# Designing a nanobody against a bacterial DUF1579 protein

How can a binder grip a surface where opposite charges lie among hydrophobic side chains? This site on a bacterial DUF1579 domain-containing protein poses that problem, since burying its greasy patches risks cutting nearby charged groups off from water.

Target sequence: MTTDFIGRPHDFDFLVGRWHIANRRLRERHVGCTEWIHFDATTQAFSHLGGLVSVDDNVFTDLGAGGLSFRTLDVAARRWNIYWVSSRDGKLSAPVSGGWNGDRGEFLGTDEDGGRTVRARFLWERLGPDRARWSQDFATIGQDGAPDGPWETNWVMDFSRLAG

Starting nanobody: DVQLVESGGGLVQPGGSLRLSCAYSGSTSGIDAMDWYRQAPGKERELVAGILFNYYGRADSTNYADSVKGRFTISRDSAKNTVYLQMNSLKPEDTAVYYCNALVFEGRFTYNYWGQGTQVTVSS

In silico complex, binder last:
Amino acid sequence: MTTDFIGRPHDFDFLVGRWHIANRRLRERHVGCTEWIHFDATTQAFSHLGGLVSVDDNVFTDLGAGGLSFRTLDVAARRWNIYWVSSRDGKLSAPVSGGWNGDRGEFLGTDEDGGRTVRARFLWERLGPDRARWSQDFATIGQDGAPDGPWETNWVMDFSRLAG
Amino acid sequence: DVQLVESGGGLVQPGGSLRLSCAYSGSTSGIDAMDWYRQAPGKERELVAGILFNYYGRADSTNYADSVKGRFTISRDSAKNTVYLQMNSLKPEDTAVYYCNALVFEGRFTYNYWGQGTQVTVSS
Repeated sequence: MTTDFIGRPHDFDFLVGRWHIANRRLRERHVGCTEWIHFDATTQAFSHLGGLVSVDDNVFTDLGAGGLSFRTLDVAARRWNIYWVSSRDGKLSAPVSGGWNGDRGEFLGTDEDGGRTVRARFLWERLGPDRARWSQDFATIGQDGAPDGPWETNWVMDFSRLAG
Repeated sequence: DVQLVESGGGLVQPGGSLRLSCAYSGSTSGIDAMDWYRQAPGKERELVAGILFNYYGRADSTNYADSVKGRFTISRDSAKNTVYLQMNSLKPEDTAVYYCNALVFEGRFTYNYWGQGTQVTVSS
């Protein structure tokens, strides 16, 4: 929990509808890589349970693959938990948790990269009614479990609302 | 794990053609993209051509460096588990070691696998 980021009902209602997503993913992590692989996706998003649940169903049109992302609000904690399920294997990710400060969202957690723990951060930006950005950052963890390097962005999604 | 075996390099005169092959094996149903890179002596490795794998009957998406566009063609034959780089109208500046790369998205992680390279030399 940060003192600046709070979860509230309807925080993700901006996402409801259909979107084109321009994806880029960093080709190599933590080696100063500047090369990105680009691919397109579309998504359809919904809000449920009075703004406590948000779901989007992604189709990666260039890859013939997809994934489902959903987030749930823990009302008492004022914290969202965000999950991902890939069409490749159906496995549920560990969540990242956080909230919003104005039009910026920050969600933190950990993940496993080949048996090694990394710190994960999602950043959301509401950029008007027809635009949004999501990004994923990783940071390495030192021998004592503390962060031992800066955040490195390795995946960016640029959302553009589709008519319809 | 993905394993890559490159072939087809060699010595060729300016204006000539070569076809490079990259045979892939292992976890091949998980490959999201394959690319050809090259590295000339004293230069940084650069992307030459790439292909995104589409598993659901749509055409694969391809891309090219400006320096090779119109001269090089990347393609794949999924029945042979092979990606090709057809190189036409070769120039001395195309001289390099050419590397095949396979890229796998696994959850929120990106993994790369590299071949060992094949030398292409364009010399009169």

Residues are numbered sequentially along each chain, with no antibody numbering scheme. Every mutation is in the nanobody, and each trial starts from, and is compared with, the best design so far. All structures and outcomes are computed, and none has been checked by experiment.

## 1. What does L103I do in CDR3?

It is predicted to be beneficial and is kept. Both isomers rest against target R27 and I37, but isoleucine branches nearer the backbone and may fit better. Elsewhere, binder L47 gains contact with target R27 and E35, while binder L52 leaves target I37 and some hydrogen bonds disappear, so the cause is uncertain.

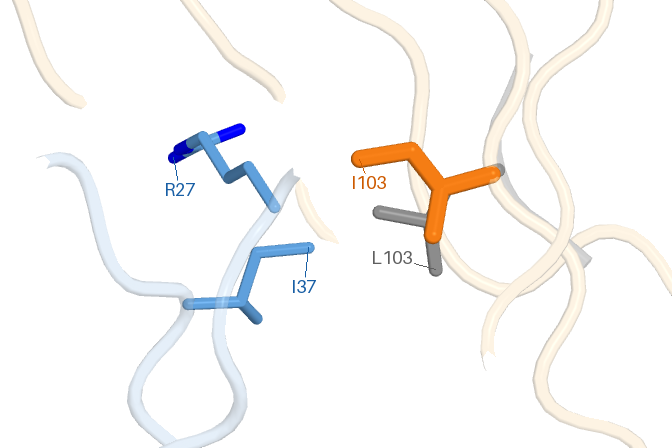
L103I beside target R27 and I37, with the old side chain gray, the new one orange and target residues blue. Dashes in these pictures mark polar contacts in a single prediction; the discussion ignores those that don't recur across predictions.

## 2. How does F105L fare in CDR3?

The mutation is predicted to be neutral and is not adopted. Phenylalanine covers target R25, I37, F39 and L63. The smaller leucine reaches only R25 but keeps the backbone hydrogen bond to target R88. The ring's extra coverage appears dispensable here.

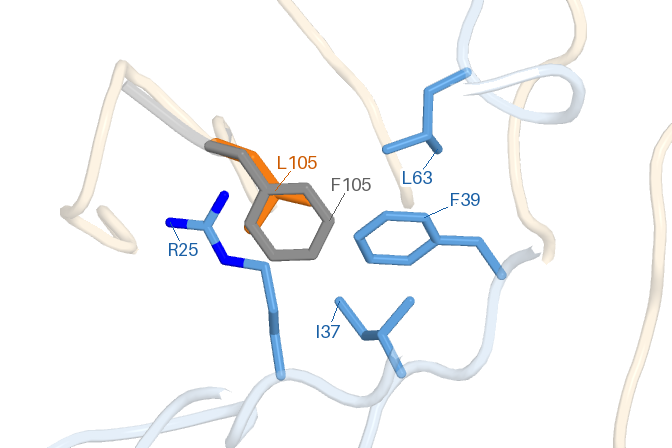
F105L with target R25, I37, F39 and L63.

## 3. What follows from R58K in CDR2?

This swap is predicted to be tolerated, with no gain, so arginine stays. It forms a salt bridge with target D62 and a hydrogen bond to the target T61 backbone. Lysine holds no lasting contact, suggesting that those interactions add little.

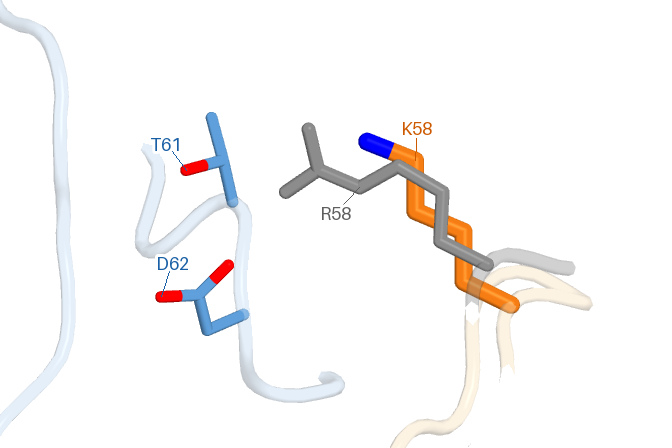
R58K with target T61 and D62.

## 4. What is the effect of Y56T/F109L?

Together they are predicted to be advantageous, and both carry forward. In CDR2, threonine lies against target D62 where tyrosine met T61, and binder N54 and Y55 also engage D62. In CDR3, leucine retains target E112, D113 and F138 but gives up packing with R29, D111 and V118. Smaller side chains may let the loops settle better, though neither mutation is tested alone.

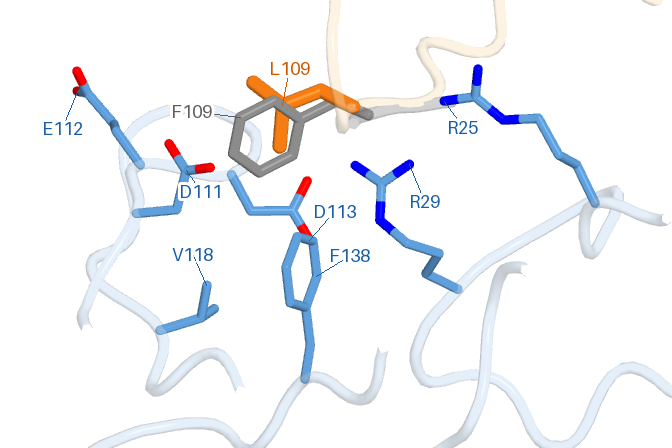
F109L with target R25, R29, D111, E112, D113, V118 and F138.

## 5. How does the design respond to D32Y/A33P/L109W?

The combination is predicted to be severely damaging and is discarded. No reliable binding arrangement emerges, so the new contacts are unknown. Previously, CDR1's D32 paired with target R88, A33 grazed target I37, and L109 lay against target E112, D113 and F138. Lost charge, proline's rigidity or tryptophan's bulk could each be responsible.

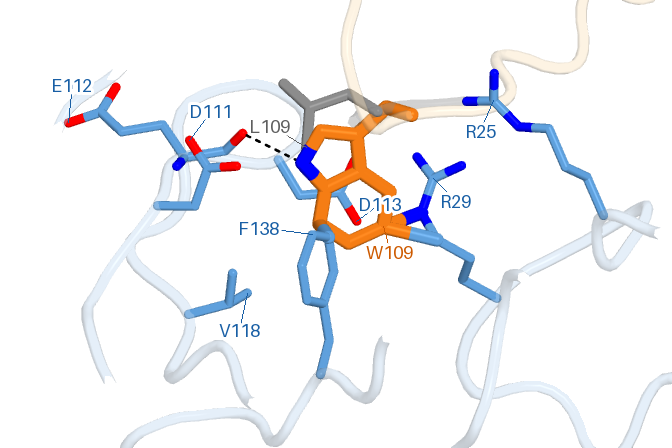
L109W with target R25, R29, D111, E112, D113, V118 and F138.

## 6. What happens with D32S/G107V?

The pair is predicted to be harmful and is dropped. Serine loses aspartate's salt bridge to target R88, and binder G30 loses its backbone hydrogen bond there. In CDR3, valine keeps glycine's backbone bond to target R25 and adds contact with W84. That may not repay the loss at R88, or valine may itself strain the loop.

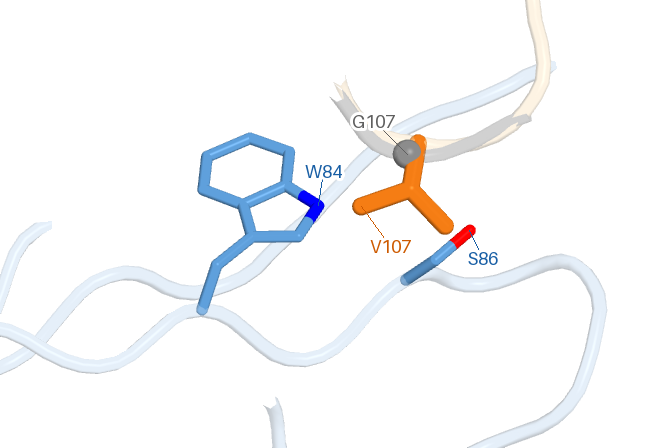
G107V with target W84 and S86.

## 7. What does R108L/L109S do in CDR3?

These mutations are predicted to be helpful and are retained. At 108, leucine gives up arginine's salt bridge to target D111, keeps F122 and adds the aromatic W84 and W155. At 109, serine trades leucine's packing for hydrogen bonds to target D113 and the G114 backbone. Each plausibly suits its surroundings, one greasy and one polar, but this trial cannot divide the credit.

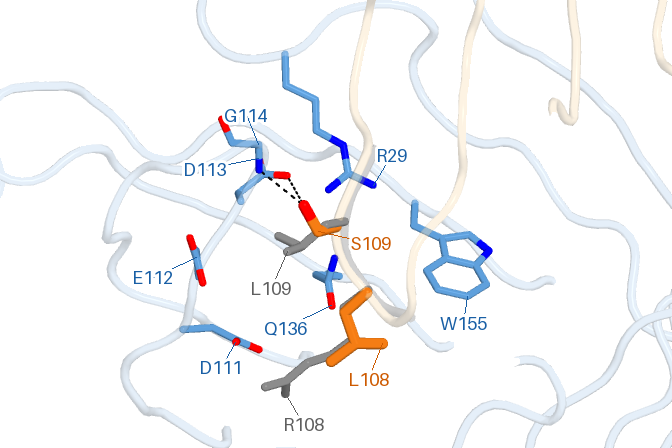
R108L/L109S with target R29, D111, E112, D113, G114, Q136 and W155.

## 8. How does S29D/Y55K/T110Q fare?

The predicted effect is beneficial, and all three stay. In CDR3, glutamine loses threonine's hydrogen bond to target R29 but reaches R25 and the backbone of L26 and R27. Its longer polar side chain is a plausible, unisolated source of the gain. CDR2's K55 preserves tyrosine's contacts with target D62 and L63, while bringing a like charge near R88. Neither residue at 29 in CDR1 holds a steady contact.

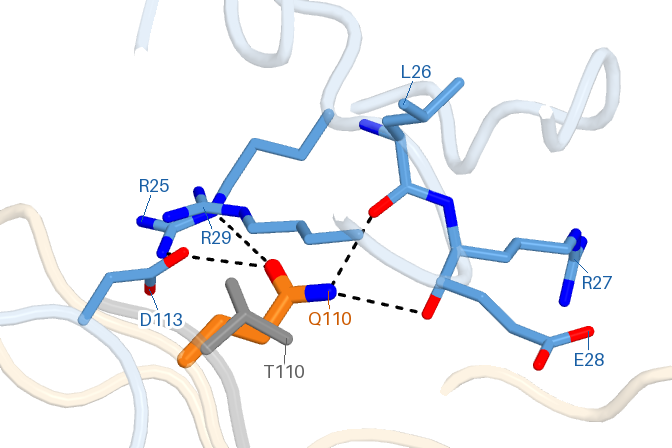
T110Q with target R25, L26, R27, E28, R29 and D113.

## 9. What follows from D35Y/G50F/L108M?

This set is predicted to be strongly deleterious and is set aside. In CDR1, tyrosine abandons aspartate's salt bridge to target R27 and lies against I37. CDR2's F50 finds no stable partner, and M108 keeps target W84 and W155 but loses F122. Binder L47 also leaves target R27 and E35. Added bulk and lost charge may disrupt the fit around R27.

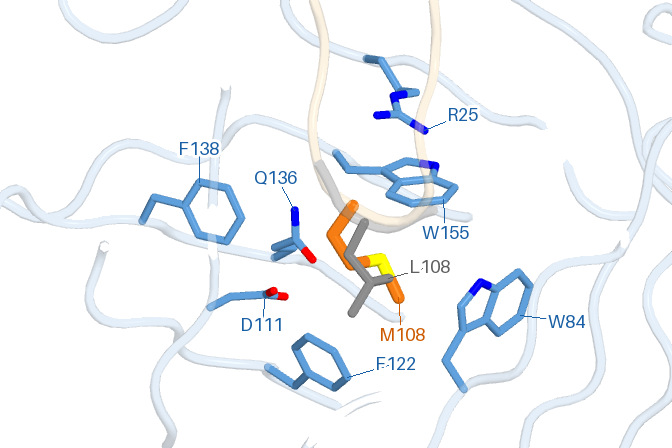
L108M with target R25, W84, D111, F122, Q136, F138 and W155.

## 10. What is the effect of I103F?

Phenylalanine is predicted to be very harmful, so isoleucine stays. The ring still meets target R27 and I37, while binder L52 loses its regained contact with I37. That loss also accompanied the gain in trial 1, so it explains little alone. The ring may simply fit this space poorly.

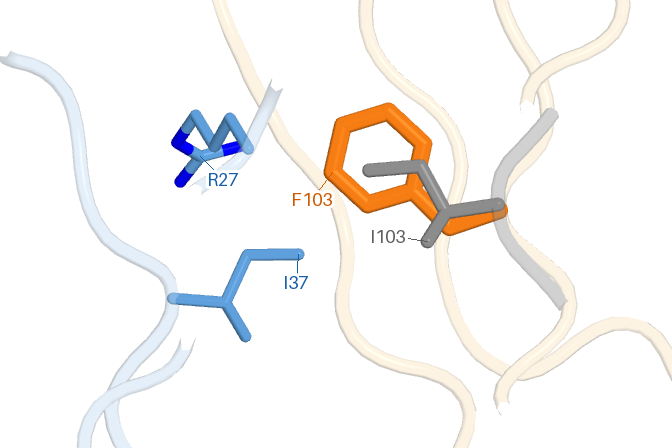
I103F with target R27 and I37.

## 11. What happens with G50N/I103L?

A deleterious effect is predicted, and neither mutation is kept. Asparagine presses against target R27, which glycine only brushed, and binder N63 loses its hydrogen bond to that arginine. Leucine now only skims target R27 and I37. This agrees with trial 1's preference for isoleucine, though N50 may contribute.

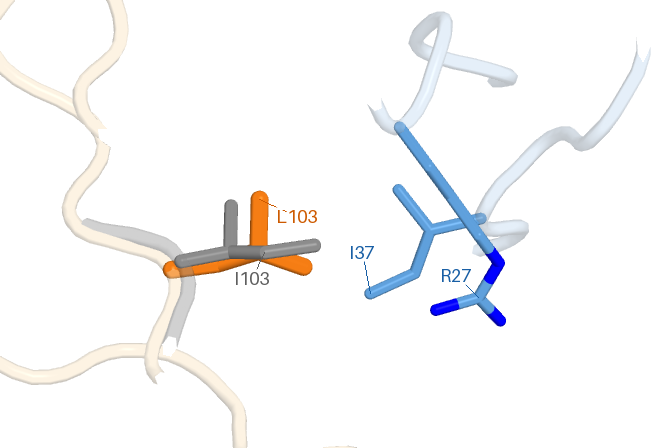
I103L with target R27 and I37.

## 12. How does the design respond to L52Y/I103L?

The pair is predicted to be highly damaging and is rejected. In CDR2, tyrosine keeps leucine's contacts with target I37 and L63 and adds F39, while L103 retains I37 but loses R27. Broader hydrophobic coverage does not ensure a better fit. Tyrosine may crowd the patch, although its effect is not separated from leucine's.

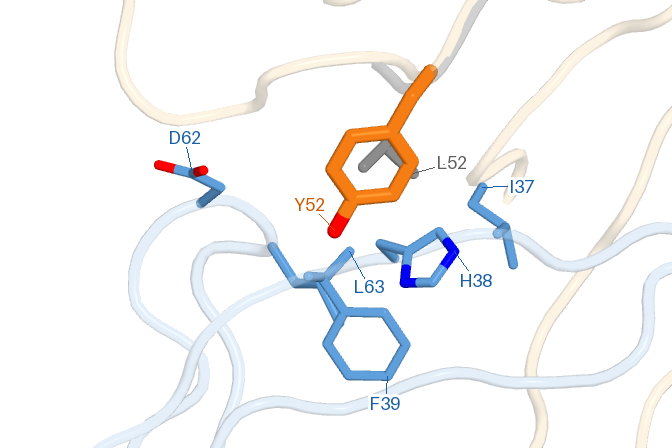
L52Y with target I37, H38, F39, D62 and L63.

## 13. What does D35K/Y111R do?

It is predicted to be profoundly harmful and goes no further. The complex cannot be modelled with confidence. Beforehand, D35 formed a salt bridge with target R27, and CDR3's Y111 lay on target G114 and hydrogen-bonded to the G115 backbone. Lysine would plausibly repel R27, but losing the tyrosine could also matter.

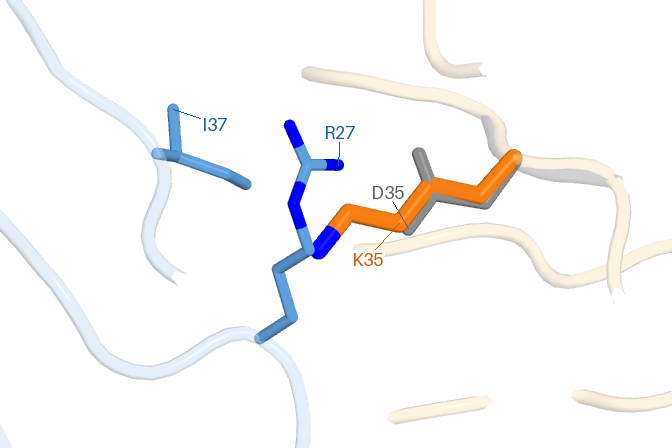
D35K with target R27 and I37, the variant laid onto the earlier design's pose.

## 14. How does D32G/F53S fare?

These substitutions are predicted to be damaging and are left behind. Glycine forfeits the salt bridge to target R88. Residue 53 in CDR2 only brushes target D62 and L63 before and after, yet binder N54 and K55 lose their hold on D62. Phenylalanine may support the loop's shape, so either mutation could be costly.

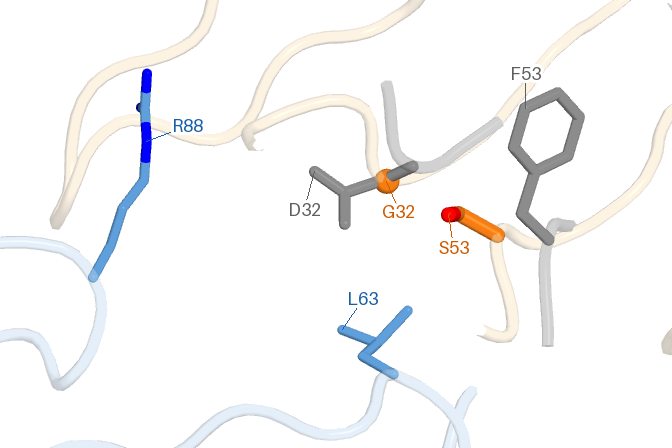
D32G/F53S with target L63 and R88.

## 15. What follows from L108R?

The reversal is predicted to be harmless but no improvement, so leucine remains. Arginine gives up target W84 and W155, restores the D111 salt bridge, and hydrogen-bonds to S93 and the A94 backbone. Either chemistry apparently serves, which suggests that L109S supplied much of trial 7's gain.

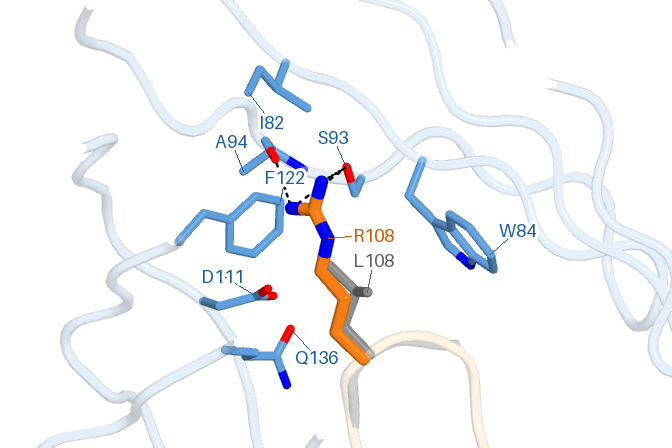
L108R with target I82, W84, S93, A94, D111, F122 and Q136.

## 16. What is the effect of G30E/D32N in CDR1?

The prediction is neutral, and the best design so far stands. Asparagine replaces aspartate's salt bridge to target R88 with a hydrogen bond, while glutamate forms a salt bridge where glycine hardly made contact. The negative charge seems able to move along the loop.

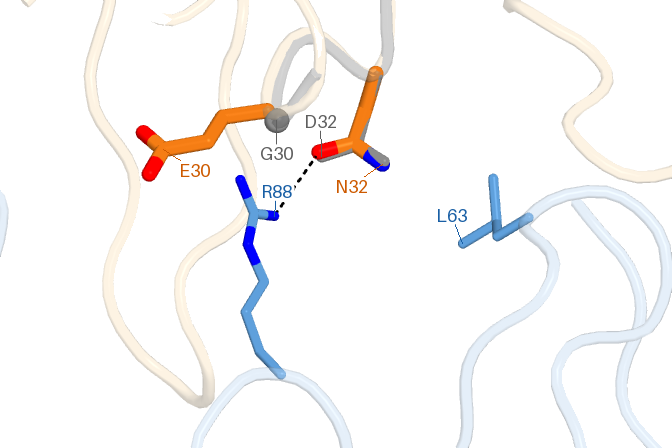
G30E/D32N with target L63 and R88.

## 17. What happens with I103Y?

Tyrosine is predicted to be deleterious and is not taken up. Like phenylalanine, it still meets target R27 and I37 while binder L52 loses I37. Both results suggest that a ring fits poorly here, though the contacts do not explain why tyrosine costs less.

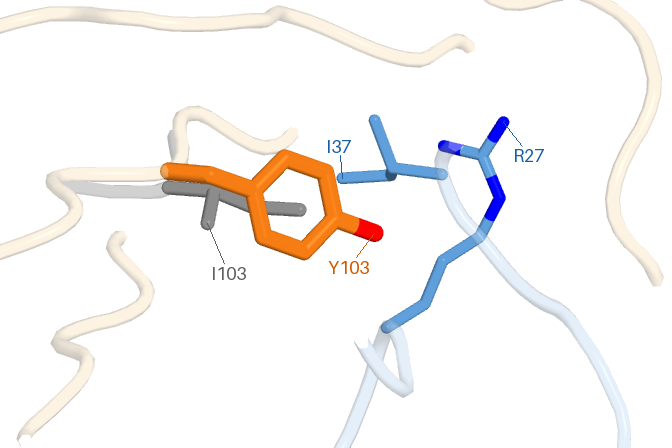
I103Y with target R27 and I37.

## What this target wants from a binder

The best design overall comes from trial 8 and carries S29D/Y55K/Y56T/L103I/R108L/F109S/T110Q. It is predicted to be greatly advantageous over the start, with a confidently modelled interface.

Final nanobody: DVQLVESGGGLVQPGGSLRLSCAYSGSTDGIDAMDWYRQAPGKERELVAGILFNKTGRADSTNYADSVKGRFTISRDSAKNTVYLQMNSLKPEDTAVYYCNAIVFEGLSQYNYWGQGTQVTVSS

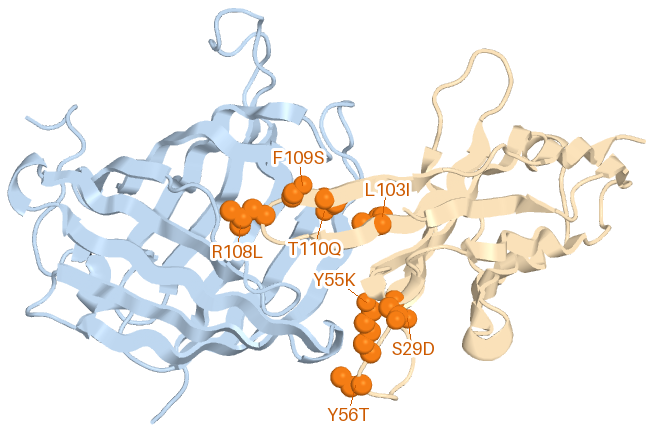
The final complex, with the target pale blue, the binder pale orange and side chains that differ from the start as orange spheres.

The predictions favor a compact hydrophobic center, with binder I103 against target R27 and I37, and binder L52 against I37 and L63. Around it, they favor acidic partners for the target's arginines: binder D35 for R27, and D32 for R88, or alternatively E30 with N32.

In CDR3, the favored design pairs backbone hydrogen bonds with a small polar serine at 109 and a longer glutamine at 110, engaging target R25 to R29, D113 and G114. Position 108 accepts leucine or arginine, 105 phenylalanine or leucine, and CDR2's 58 arginine or lysine.

The clearest thing to avoid is an aromatic ring at 103. On weaker evidence from combined mutations, the predictions also disfavor added bulk at 50 or 52, replacing D35, and leaving target R88 without an acidic partner.